# Mutating a minibinder against a TUDOR domain-containing protein

The target is the hypervirulence associated TUDOR domain-containing protein from Rhodospirillales, possibly just one domain of it.

Target sequence: MAKKHVQVGQVFQPVGAAKGRAWRVTETVTLLGIPHARVVSTEDDGVSKTLSCSVLIDSDHYKLIASAPLDGVAA

The site consists mostly of strand residues, bordered by loops and a piece of helix. The binder is an 82-residue miniprotein.

Starting binder sequence: SSEEYIVTVKEDEDGNIKAKIKNEEKGASGIITFLKDKKGKYLYYIEKFNDESLLEPFVEIAQKLIKKGIKASDYTIILILN

A model of the two together, with the target as the first chain:
Amino acid sequence: MAKKHVQVGQVFQPVGAAKGRAWRVTETVTLLGIPHARVVSTEDDGVSKTLSCSVLIDSDHYKLIASAPLDGVAA
Amino acid sequence: SSEEYIVTVKEDEDGNIKAKIKNEEKGASGIITFLKDKKGKYLYYIEKFNDESLLEPFVEIAQKLIKKGIKASDYTIILILN
Repeated sequence: MAKKHVQVGQVFQPVGAAKGRAWRVTETVTLLGIPHARVVSTEDDGVSKTLSCSVLIDSDHYKLIASAPLDGVAA
Repeated sequence: SSEEYIVTVKEDEDGNIKAKIKNEEKGASGIITFLKDKKGKYLYYIEKFNDESLLEPFVEIAQKLIKKGIKASDYTIILILN
């Protein structure tokens, strides 16, 4: 199986969203044994939400539109 | 100690179910949005919350609502977390 892995720096777009409505992963955290990702809006980094990672890897709901930067390059 | 959460569930125009969560004693609030995958399994995310220390309780509420079965009607309940 191809593994889906949510990483800091990835950008995801909700399927069917207007152009420019995307979310950047700023943190990953395990809560009650469930992997989660904190994301911020690429349009307004004051707007955030926390998703279980299973939402982000579900291609019916989100698609990856930018890969994570290489280690040591992210700023 | 136990914590009391007021949970108001509504279905939005897109068929997604939103649970507005409020803890009046702590002044905390947030929204859990439920989505379904292709198999009909509920997925969720948490948004518009104002207290990061309550993120684990919000995850627990999400899991409890999934376990109980989320109704496709508007309702309000009170959940007690320990």

At the start, binder strand 4 pairs with the backbone of target T50 and S52. Binder strand 3 reaches target H61, and binder helix 1 lies against a patch around target L31 and L32. All structures and effects on binding here are computed estimates, untested by experiment.

Mutations always refer to the binder. Each round starts from the best design so far, called the reference, and is compared with it.

## The paired strand and its flanks

Round 1 makes Y45E in strand 4, where the tyrosine rests against target K49 and L51. For this variant, predicted affinity rises relative to the starting design. The glutamate keeps the contact with target L51, forms a salt bridge with target K49 and hydrogen bonds to target Y62. A carboxylate likely suits this spot because it can pair with both a positive amine and a hydroxyl. Y45E enters the reference.

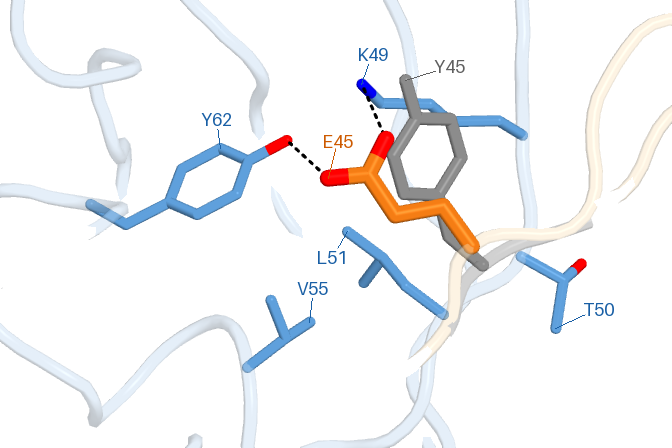
Y45E, with the old side chain in gray, the new one in orange, and target residues including K49, L51 and Y62 in blue. In every panel, a dashed line is a polar contact in that particular model; only those that persist from model to model count as bonds in the text.

Round 2 combines L55V and Y75E. The helix 1 leucine touches target L31 and T50, while the loop tyrosine has no lasting target contact. The computed effect on binding is favorable. The smaller valine retains only target T50, binder E75 stays off the interface, and binder E52 loses its salt bridge to target R38. These contacts do not explain the gain, and neither mutation can be credited alone. Both are carried forward.

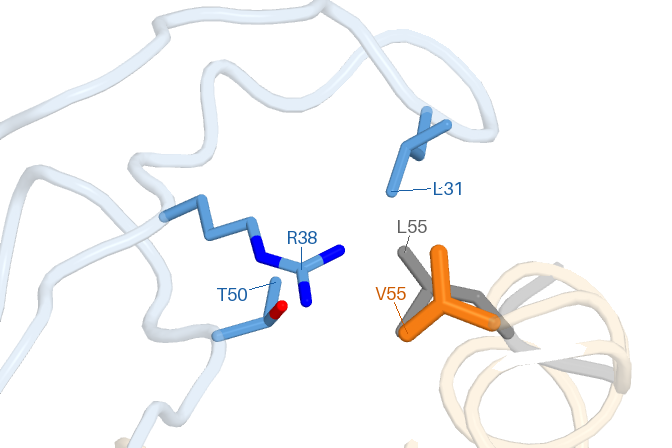
L55V beside target L31, R38 and T50.

Round 3 tests L35I and L43K. Binder L35 leans on target H61, and binder L43 on target S54, V55 and D58. The variant's affinity is expected to sink far below that of the reference. The isoleucine still meets target H61, and the lysine touches target V55 and forms a salt bridge with target D58, but binder K36 loses its backbone hydrogen bond to target H61. An exposed charge pair may be poor compensation for disturbing this partly nonpolar corner. Neither mutation is kept.

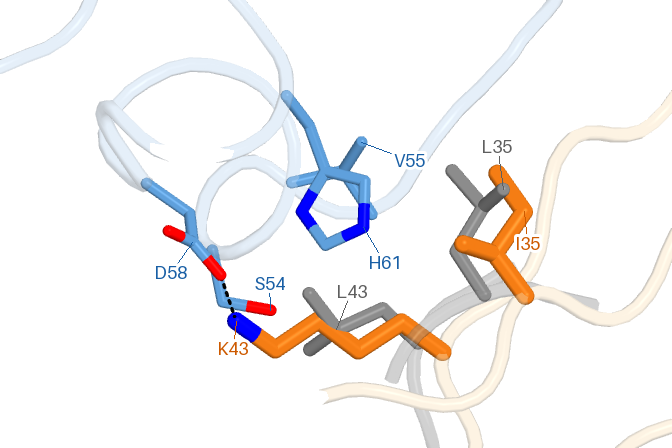
L43K and L35I with target S54, V55, D58 and H61.

Round 4 pairs K36R with E45Y. The backbone of binder K36 bonds to target H61, while binder E45 engages target K49, L51 and Y62. With these mutations installed, the design is predicted to be a far inferior binder. No reliable bound arrangement emerges, so there are no new contacts to read. Undoing the gain of round 1 plausibly contributes, though the arginine may too. The reference stands.

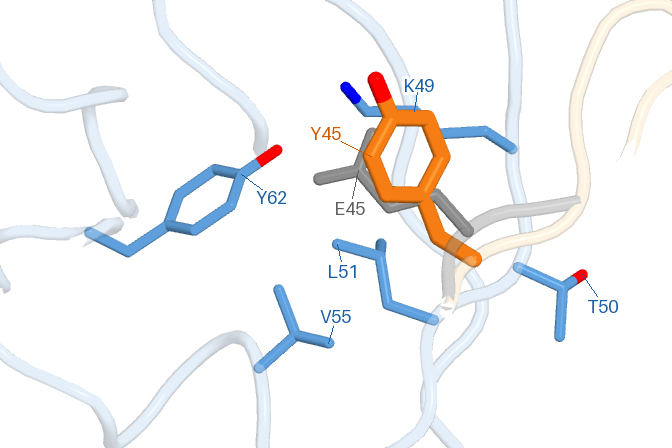
E45Y near target K49, L51 and Y62.

Round 5 introduces K36L and I46N. Both original residues hydrogen bond through their backbones, the lysine to target H61 and the isoleucine to target T50. Relative to the reference, modeled binding deteriorates sharply, and the binder's placement becomes uncertain. Asparagine favors strands less than the β-branched isoleucine does, which could loosen the pairing, but its effect cannot be separated from that of K36L. Both are dropped.

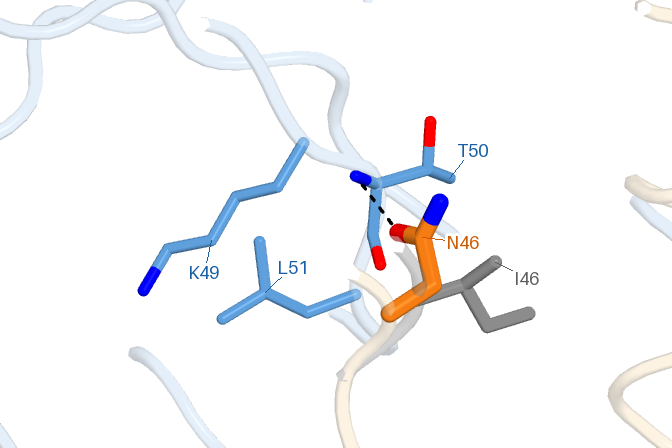
I46N alongside target K49, T50 and L51.

Round 6 makes P57K in helix 1, at a proline with no persistent target partner. Carrying it, the binder is predicted to bind worse than the reference. The lysine finds no partner either. Elsewhere, binder E52 regains its salt bridge to target R38, binder V55 reaches target L31, and binder E56 reaches target L32. The added contacts leave the decline unexplained, and the proline stays.

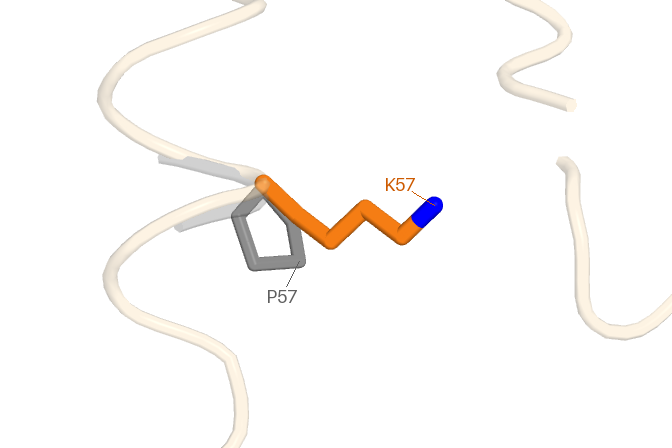
P57K, with no target residue near enough to draw.

## Strands 3 and 4

Round 7 combines D37T and E47D. Binder D37 only grazes target D58, and binder E47 lightly brushes target S48 and K49. For this variant, predicted affinity falls steeply. The threonine skims target D58 and H61, and the new aspartate settles against target K49. Binder E52 also recovers target R38, and binder V55 meets target L31. Nothing in these contacts accounts for so large a loss. The pair is discarded.

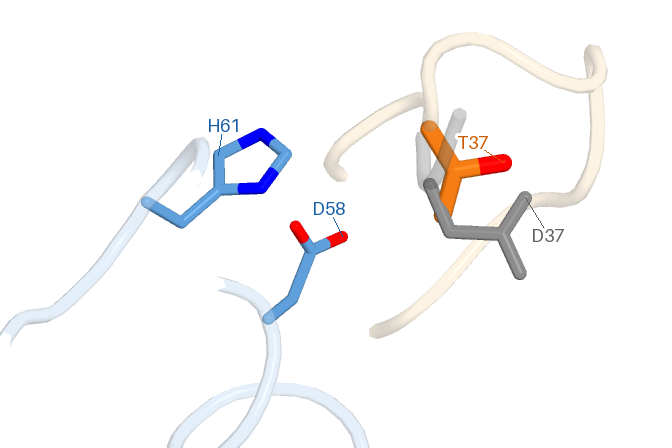
D37T next to target D58 and H61.

Round 8 tests L35G and E56S, replacing side chains that lie against target H61 and L31, respectively. The computed effect on binding is strongly detrimental, and the complex has no dependable geometry. Both mutations remove packing surface, and glycine may also make strand 3 too flexible, although their shares are unknown. Neither is retained.

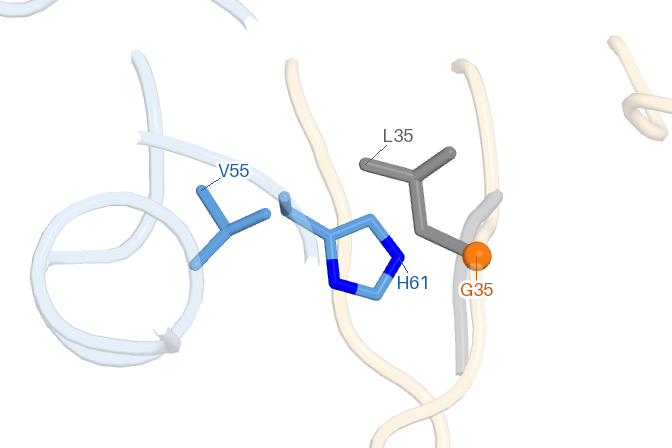
L35G with target V55 and H61.

Round 9 makes Y44Q alone. The tyrosine both packs against and hydrogen bonds to target H36, while its backbone pairs with target S52. Affinity is expected to drop far below that of the reference. Glutamine preserves the hydrogen bonds but loses the packing. Nearby, binder E45 loses target Y62 and binder L43 loses target D58, despite some new packing on target K49 and V55. The aromatic ring probably supplies a fit that hydrogen bonding alone cannot replace. The tyrosine stays.

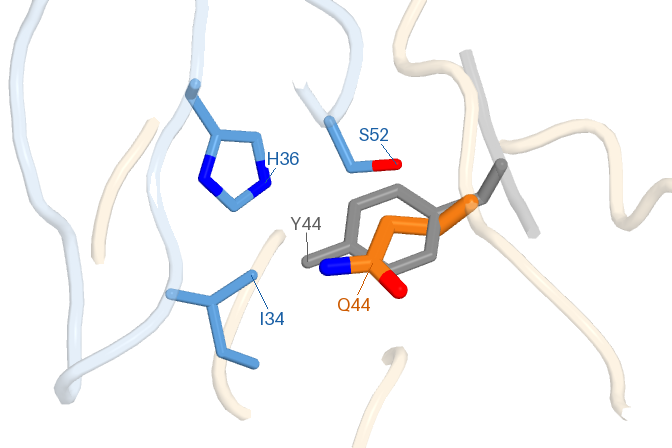
Y44Q among target I34, H36 and S52.

Round 10 introduces K36Y and I46Q at the residues whose backbones bond to target H61 and T50. With both installed, the design is predicted to be a much poorer binder. It cannot be placed on the target with confidence. As in round 5, the side chains may matter by holding the strands in shape, but the cause could lie at either position. The reference is unchanged.

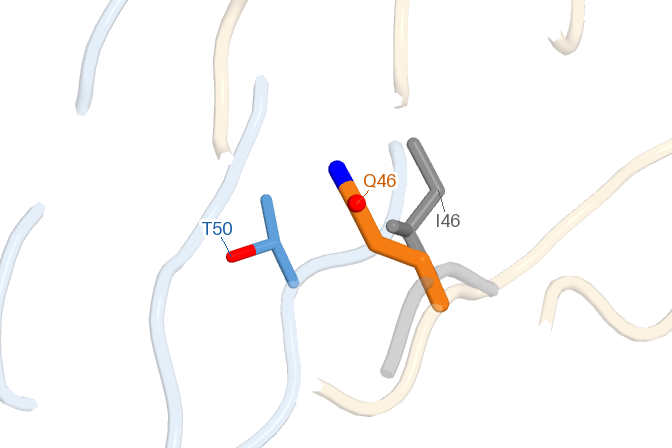
I46Q beside target T50.

Round 11 combines L43F and F49L. Binder L43 contacts target S54, V55 and D58, whereas binder F49 sits in a loop without a stable target contact. Relative to the reference, modeled binding improves.

The new phenylalanine lies against target V55 and H61, and binder L49 remains off the interface. Binder D37, E45 and E52 gain packing on target H61, K49 and R38, respectively. Binder L35 and K36 let go of target H61, and binder E45 keeps only its hydrogen bond with target Y62. A broad aromatic face may suit the target's valine and histidine better than leucine does, though F49L could contribute from within the binder. Both mutations join the reference.

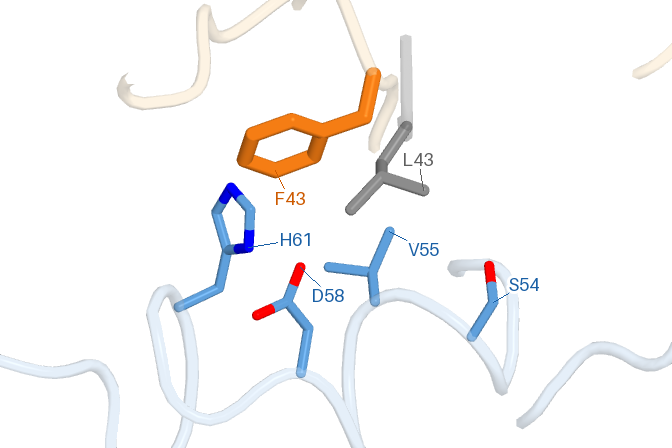
L43F with target S54, V55, D58 and H61.

## Helix 1 and the neighboring sheet

Round 12 tests V9I and V55L. Binder V9 in strand 1 has no regular target contact, and binder V55 now touches target L31 and T50. Carrying both, the binder is predicted to bind about as well as the reference. The leucine meets the same partners, and the isoleucine meets none. Binder E47 gains packing while binder E52 and E60 lose some. Position 55 seems to accept either aliphatic residue, a further reason for caution in crediting valine for round 2. Neither mutation is adopted.

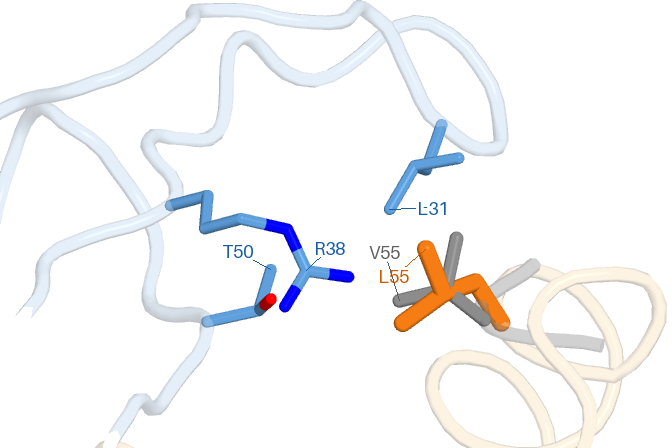
V55L near target L31, R38 and T50.

Round 13 makes E56A and E60K in helix 1. Binder E56 lies across target L31 and L32 and hydrogen bonds to the latter's backbone, while binder E60 touches target L32. For this variant, predicted affinity falls. Alanine hardly reaches target L31 and loses the hydrogen bond, while lysine maintains contact with target L32. The shortened side chain is a plausible cause, but the charge reversal may also count. Both glutamates stay.

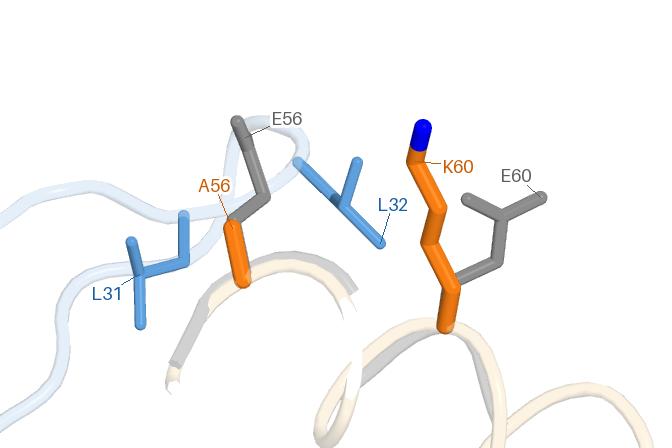
E56A and E60K facing target L31 and L32.

Round 14 pairs E45Y with L49Y. Binder E45 engages target K49, L51 and Y62, and binder L49 has no consistent partner. The computed effect on binding is severely detrimental. Binder Y45 merely rests on target K49, without the salt bridge or hydrogen bond. Binder Y49 gains packing and a hydrogen bond with target T50, but binder Y44 loses its packing on target H36, and binder E52 approaches the like-charged target E27. Together with rounds 1 and 4, this suggests a preference for glutamate at position 45, although L49Y may add its own cost. Both are set aside.

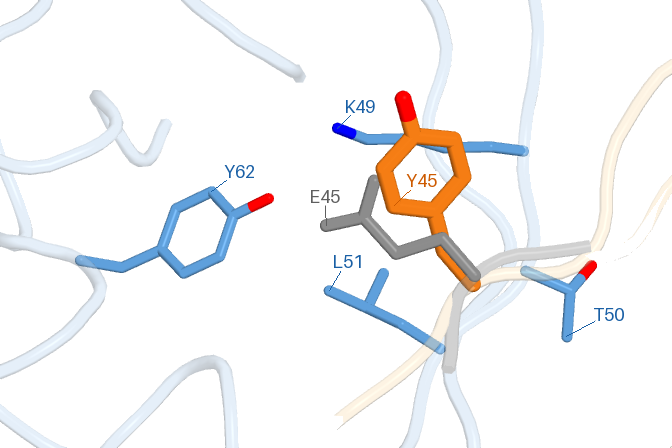
E45Y with target K49, T50, L51 and Y62.

Round 15 combines V59I and I77V. Binder V59 nestles among target L31, L32 and H36, while binder I77 in strand 5 makes no sustained target contact. Affinity is expected to sink below that of the reference. The new isoleucine keeps the same partners and binder V77 gains none, but binder E52 and E60 lose packing on target R38 and L32, respectively. Extra bulk may nudge the helix, or I77V may alter the binder's own packing. Neither is carried forward.

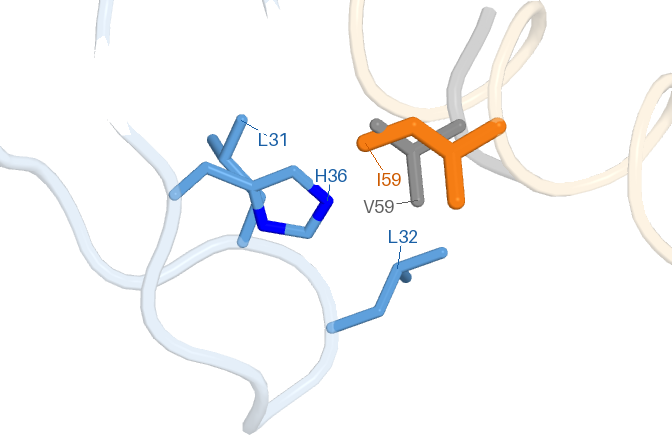
V59I among target L31, L32 and H36.

Round 16 makes I46R alone, at the residue whose backbone pairs with target T50. With arginine installed, the design is predicted to be a far weaker binder, and no trustworthy bound structure results. This isolates position 46: its side chain matters even though its contact runs through the backbone. A long, charged residue may disrupt support for the strand, consistent with the outcomes for the asparagine and glutamine variants. The isoleucine stays.

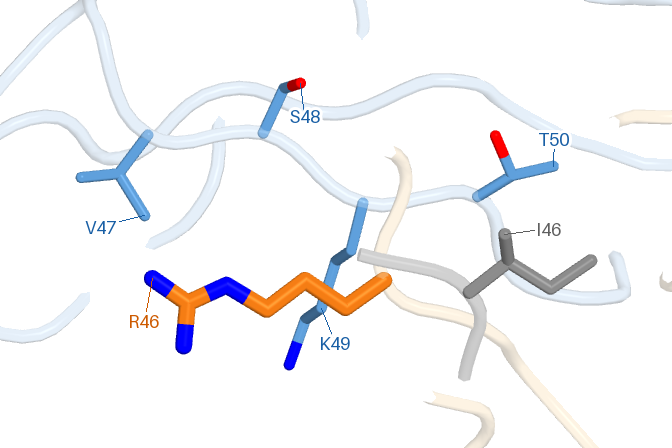
I46R alongside target V47, S48, K49 and T50.

Round 17 tests S29T in strand 3, where the serine has no lasting contact with the target. Modeled binding persists essentially unchanged. Threonine also stays clear of the target, so the added methyl group probably has little bearing on the interface. The reference keeps serine.

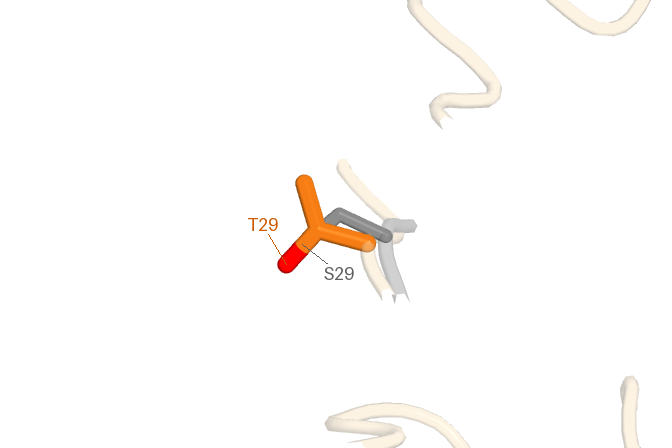
S29T, with no target residue close enough to show.

Round 18 introduces E56L and E60M. Binder E56 contacts target L31 and L32, including the latter's backbone, and binder E60 contacts target L32. Carrying these mutations, the binder is predicted to bind worse than the reference. The new side chains keep the packing, but leucine cannot make the hydrogen bond, and binder D37 comes near the similarly charged target D58. As in round 13, losing that bond is a reasonable explanation, though position 60 again changes with it. Both are dropped.

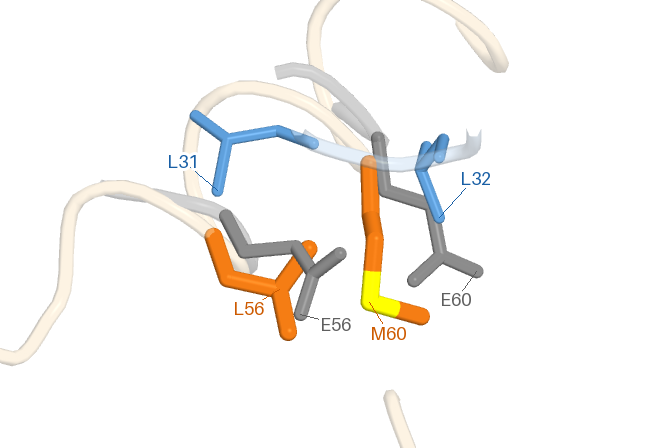
E56L and E60M facing target L31 and L32.

## The whole interface

The best design is the reference from round 11, carrying L43F, Y45E, F49L, L55V and Y75E. It is predicted to bind far better than the start, and its interface is modeled with confidence.

Final binder sequence: SSEEYIVTVKEDEDGNIKAKIKNEEKGASGIITFLKDKKGKYFYEIEKLNDESLVEPFVEIAQKLIKKGIKASDETIILILN

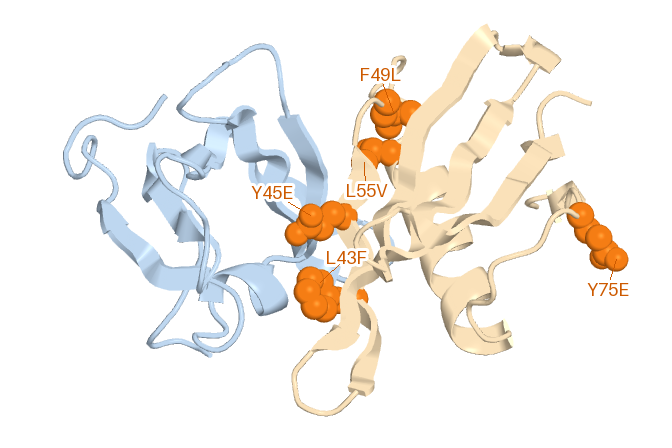
The final complex, with the target in pale blue, the binder in pale orange, and side chains that differ from the start as orange spheres.

The predictions favor an interface built on binder strand 4. Position 46 does best with isoleucine, its backbone paired to target T50. Position 45 favors a glutamate that reaches target K49 and Y62, and position 44 a tyrosine against target H36. Single mutations support each of these choices. Phenylalanine at position 43, covering target V55 and H61, is favored in combination with leucine at position 49. On the flanks, binder D37 meets target H61 and binder E52 pairs with target R38.

Along helix 1, the predictions favor valine or leucine at position 55 and valine at 59 against the patch around target L31. They also favor glutamates at 56 and 60, with the former bonding to the backbone of target L32. These preferences come from paired mutations and are less certain, while proline at 57 is favored over lysine on its own.

The predictions argue against polar or charged replacements at binder position 46, losing the ring at 44, and tyrosine at 45. More tentatively, they disfavor lysine at 43, changes across positions 35 to 37, and swapping the helix glutamates at 56 and 60 for nonpolar residues simply because they face target leucines.